The target is YtrA, an HTH-type transcriptional repressor from the Terrabacteria group.

Target sequence: MYVDFEAGIPIWMQLVDEFTRRIVSGAWAPGARVPSVRELAAELGVNPNTAQRALAELERRELCRTERTAGRFITDSAERVDALRIELAQLSADDYIRAARGLGLTHEQAQQLITSSWHSYDLNPEGR

Starting nanobody, numbered sequentially along the chain: EVQLVESGGGLVQAGGSLRLSCVASGILFSYGIMAWYRQPPGNERDWVATIGFDIIVYADSVKGRFTVSRDNAKNTLYLQMNSLEPEDTATYYCWDGYNRIWGQGTLVTVSS

All structures and binding outcomes here are computed estimates, and none has been measured.

We begin with a mutant carrying F29Y, A35S and R100Y. In the binder's CDR1, F29 lies against the target's L84, E87 and L88, and A35 against its I9, while R100 in CDR3 sits near the like-charged target R21. Together, these changes are predicted to diminish binding sharply. No reliable complex emerges, so we cannot tell which is responsible.

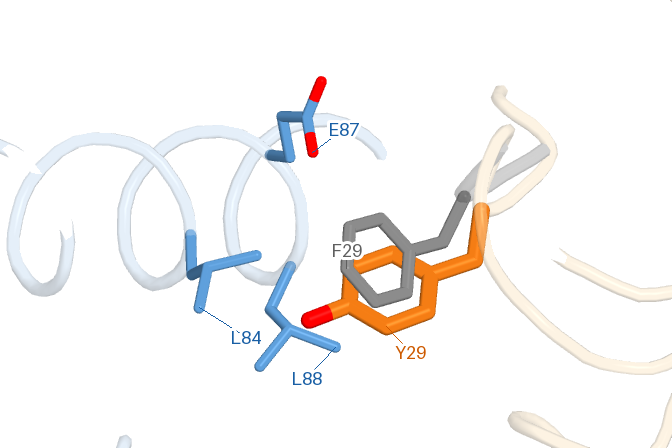
F29Y beside the target's L84, E87 and L88, with the old side chain in gray, the new one in orange and target residues in blue. Dashes in these pictures mark polar contacts in a single prediction; the text counts only contacts that most of the models share.

Back on the starting design, take G26A, F29R and V57N. Besides replacing the F29 ring, this alters G26, which grazes the target's D94 and R98, and V57, which grazes its P10 and M13. Predicted binding is essentially unchanged. A26 reaches target L91, and R29 forms a salt bridge with target D17 while still touching L88. Position 29 apparently can do without a ring, but we keep the starting design.

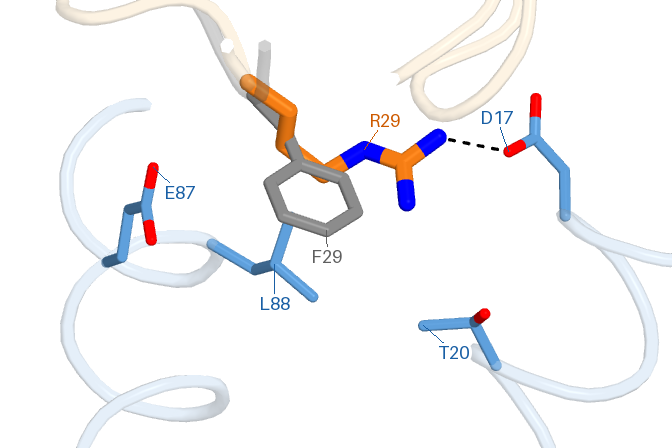
F29R with the target's D17, T20, E87 and L88.

Now consider G26N, F29N and Y31K, all in CDR1, where Y31 rests against the target's R61 and L84. This combination is expected to hurt, and it yields no dependable pose. Perhaps lysine is unwelcome near R61, though any of the changes could be at fault.

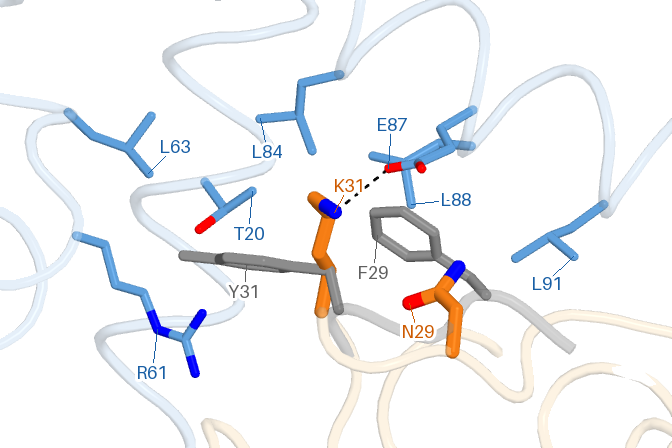
Y31K and F29N among the target's R61, L84, E87 and L88.

What about G26F, F29V and Y31F, at the same positions along the target's helical surface? The prediction hardly moves, and the starting design stays. F26 remains peripheral, V29 meets target E87 and L91, and F31 meets E87. This loop seems able to exchange one set of contacts for another.

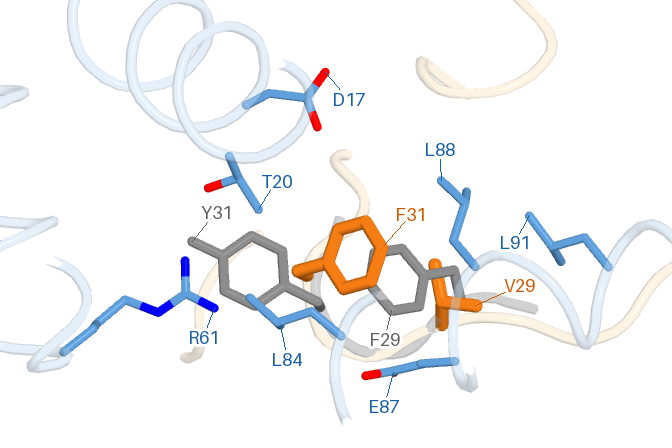
Y31F and F29V near the target's L84, E87, L88 and L91.

Here is a single change in CDR2, D54W. The binder's aspartate forms salt bridges with the target's R60 and R61. Replacing it is expected to hurt badly, and the model finds no convincing arrangement. Tryptophan removes the negative charge and adds considerable bulk, and either could explain the loss.

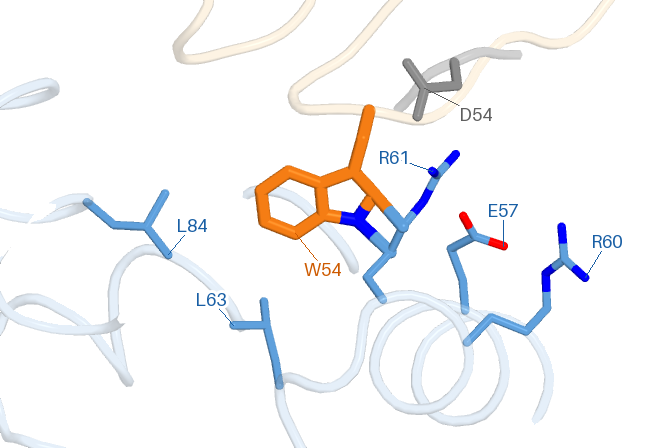
D54W near the target's E57, R60 and R61.

Staying in CDR2, we have F53R, D54Y and V57N. The binder's F53 contacts target V16, D17 and R61, and its backbone hydrogen-bonds to R60, a partner of D54. Predicted binding falls steeply, again without a trustworthy pose. V57N was tolerated earlier, so suspicion falls on removing an acid and adding a positive charge beside the target's arginines.

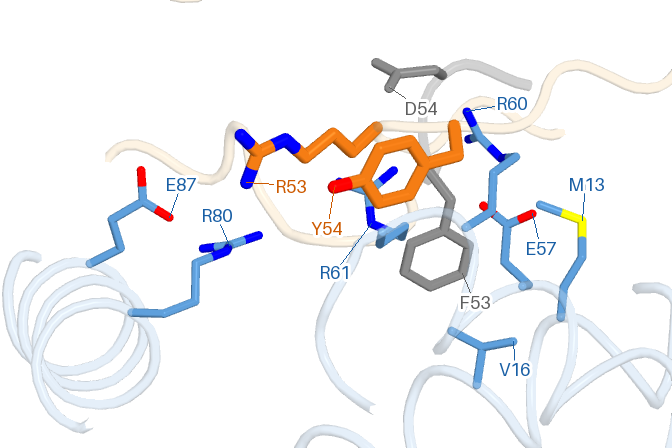
F53R and D54Y near the target's V16, E57, R60 and R61.

Next door is G52L. This binder glycine has no side chain and only brushes the target's M13. The change is predicted to boost binding greatly. Leucine settles against target M13 and V16, probably filling a hydrophobic space that glycine left empty. Elsewhere, binder V57 gains contact with M13, and R100 leaves target R21 for the backbone of D4. This becomes the best design so far.

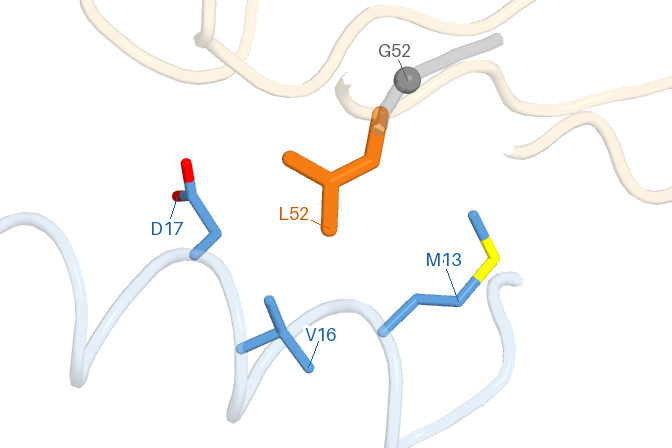
G52L with the target's M13, V16 and D17.

On that background come S30T, T50E and G97A. The binder's S30 hydrogen-bonds to target E87, T50 touches target I9 and M13, and the G97 backbone hydrogen-bonds to target R21. The set is expected to hurt severely, and no reliable pose results. Burying glutamate against nonpolar side chains is a plausible cause, though the other changes may contribute.

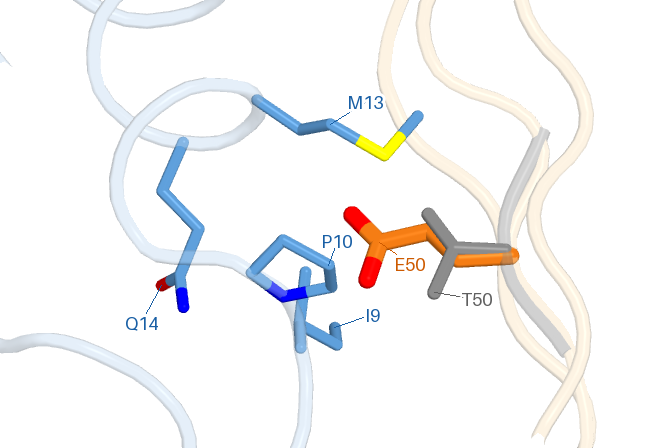
T50E near the target's I9, P10, M13 and Q14.

The following mutant combines Y31R, F53Y and Y98R. In the best design so far, Y31 touches the target's L84 and E87, F53 its R61, and Y98, in CDR3, its R21, L88 and L91. These changes are predicted to diminish binding. R31 keeps E87 and Y53 keeps R61, but the binder's R98 has no steady partner, and its D54 loses the salt bridge to R61. Arginine at 98 is probably a poor substitute for a ring among leucines and another arginine.

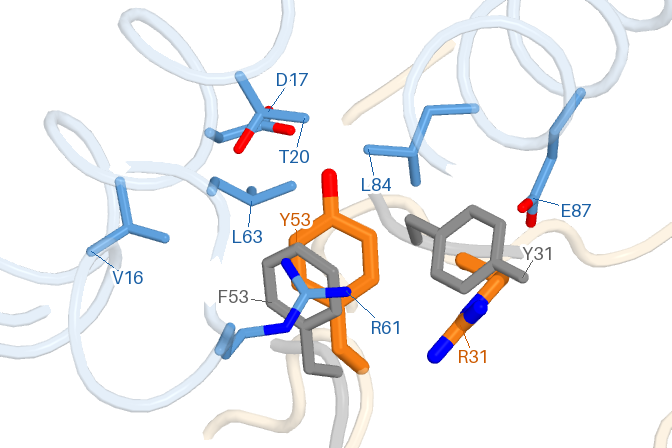
F53Y and Y31R near the target's V16, R61, L84 and E87.

Now take I55L, Y98F and N99R. The binder's I55 contacts target W12, M13 and E57, Y98 occupies the patch we just saw, and N99 has no stable partner. This mutant is expected to help. L55 retains W12 and E57, while F98 keeps the tyrosine's contacts and hydrogen-bonds to R21 through its backbone. R99 adds a salt bridge with target D95. That charge pair is an attractive explanation, although it is not tested alone. We carry all three changes forward.

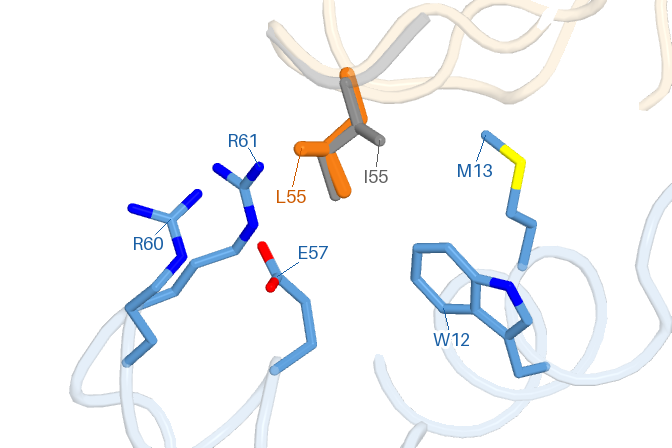
I55L with the target's W12, M13 and E57.

Next are G26R, L28F and F53Y. The binder's G26 skims target D94, L28 skims E87 and L91, and F53 leans on R61. The prediction is that they hurt. R26 ends up against the target's R98, where repulsion is likely, while F28 stays marginal and Y53 keeps R61. The binder's I27 and F29 also lose their respective contacts with D94 and L88.

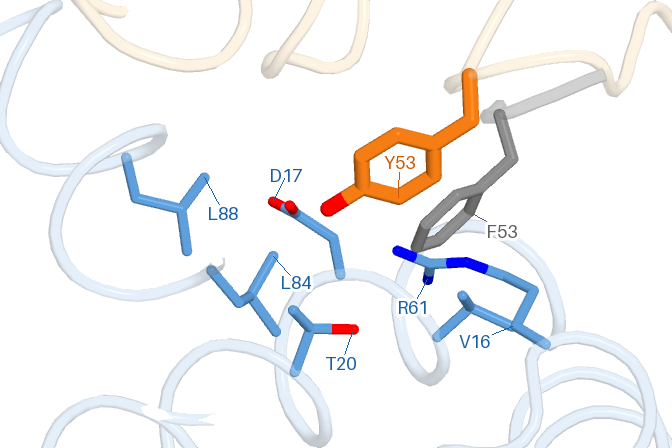
F53Y near the target's V16, D17, R61 and L84.

I33S, on its own, replaces a CDR1 side chain that touches the target's M13, Q14 and D17. It is expected neither to help nor to hurt. Serine hydrogen-bonds to D17, which may compensate for the lost packing. Other contacts shift too, including loss of the salt bridge from binder D54 to target R60. We retain isoleucine.

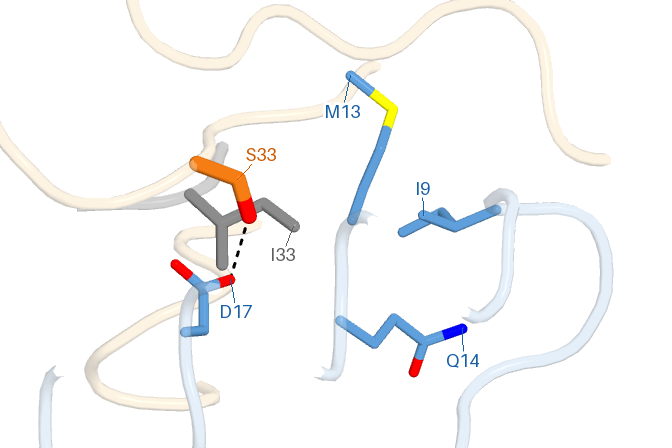
I33S with the target's M13, Q14 and D17.

Consider F29L, T50S and G97H. Here the binder's F29 contacts target E87 and L88, T50 contacts I9 and M13, and G97 bonds to R21. Binding is predicted to diminish. L29 only grazes target L91, S50 loses I9, and H97 touches target E6 in place of the R21 bond. Binder I27 also leaves L91 and D94, so the cost may be spread over several sites.

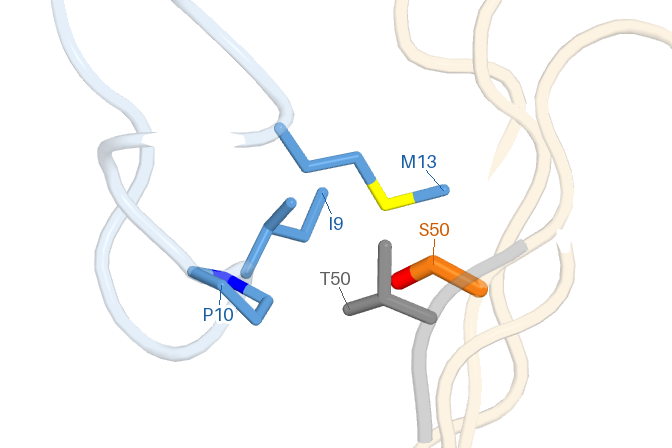
T50S beside the target's I9, P10 and M13.

Then we have F29S, L52F and L55A. Along with F29's contacts to target E87 and L88, these involve L52's to M13 and V16, and L55's to W12 and E57. The combination is expected to hurt. S29 touches target L91 and F52 adds D17, but A55 scarcely reaches W12, and binder S30 loses its hydrogen bonds to E87. Shortening position 55 may give up useful packing, or the ring at 52 may fit less well.

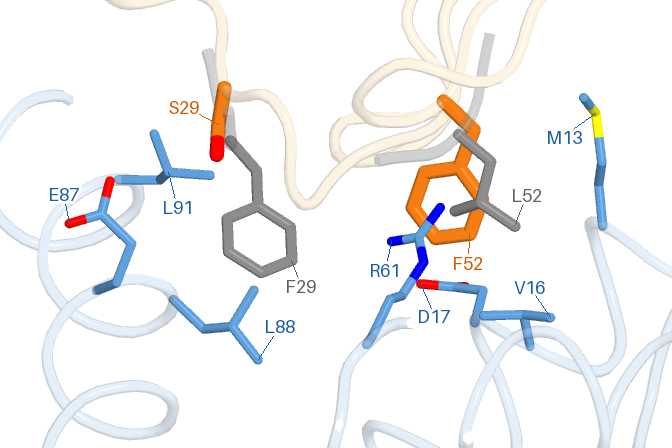
L52F and F29S with the target's M13, V16, D17, E87, L88 and L91.

Another mutant joins F29S with S30D and Y31S. The old CDR1 residues all contact the target's E87, with F29 also reaching L88 and Y31 reaching L84. This set is predicted to boost binding. S29 touches target L91, D30 has no steady partner, and S31 takes over hydrogen bonding to E87 while touching L88. In CDR2, F53 gains target V16 and V57 gains W12. Smaller CDR1 side chains may let the binder settle differently, though no single change can claim the credit. This is now the best design so far.

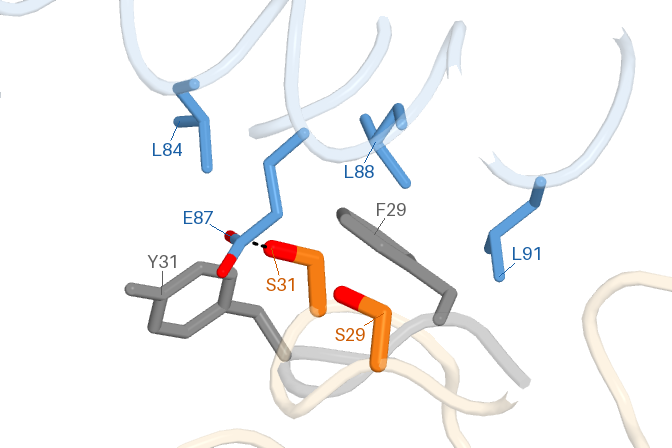
Y31S and F29S near the target's L84, E87, L88 and L91.

From there, we try T50Y, L55A and F98I. The binder's T50 touches target I9 and M13, L55 touches W12 and E57, and F98 touches R21, L88 and L91. A large drop in binding is predicted, with no credible pose. Tyrosine may crowd its site while the smaller replacements leave gaps, but we cannot separate these effects.

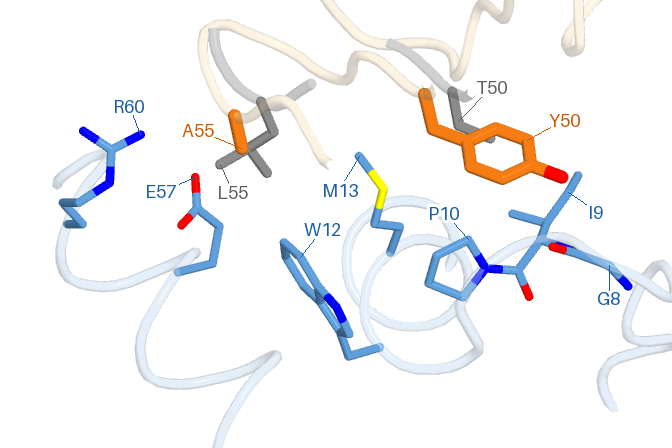
T50Y and L55A near the target's I9, W12, M13 and E57.

The best design overall therefore carries F29S, S30D, Y31S, G52L, I55L, Y98F and N99R. It has a confidently modelled interface and is predicted to bind far better than the starting nanobody.

Final sequence: EVQLVESGGGLVQAGGSLRLSCVASGILSDSGIMAWYRQPPGNERDWVATILFDLIVYADSVKGRFTVSRDNAKNTLYLQMNSLEPEDTATYYCWDGFRRIWGQGTLVTVSS

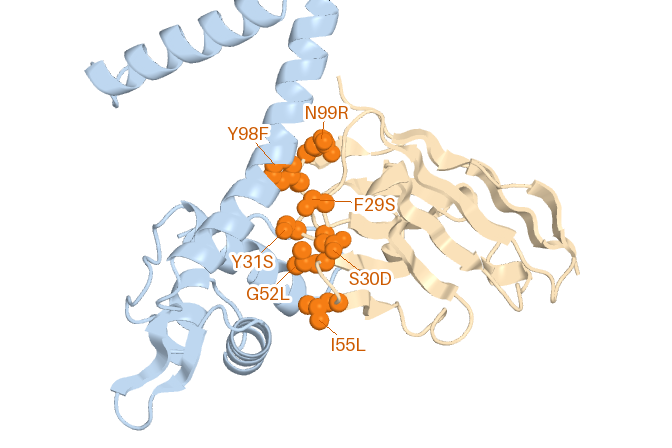
The final complex, with the target in pale blue, the binder in pale orange and side chains that differ from the start as orange spheres.

So what does this target want? Most clearly, the predictions favor leucine at binder position 52, against the helix bearing the target's M13 and V16. Around it, they favor keeping T50 by target I9 and M13, F53 by V16 and R61, leucine at 55 by W12, and an acid at 54 facing R60 and R61. The binder's Y37, W47 and W95, never varied, cover the target's loop around I9.

In CDR3, the predictions favor an aromatic ring at 98 against target R21, L88 and L91, and arginines at 99 and 100 facing target D95 and the D4 and E6 pair. CDR1 is more adaptable: I27 holds against target L91, and small polar residues at 29 to 31 do well as a group, with S31 bonding to E87.

The predictions argue against bulky aromatics in place of D54. More tentatively, since these changes come only in combinations, they disfavor replacing T50, F53 or G97, shrinking position 55 to alanine, losing the ring at 98, and putting positive charge beside the target's arginines.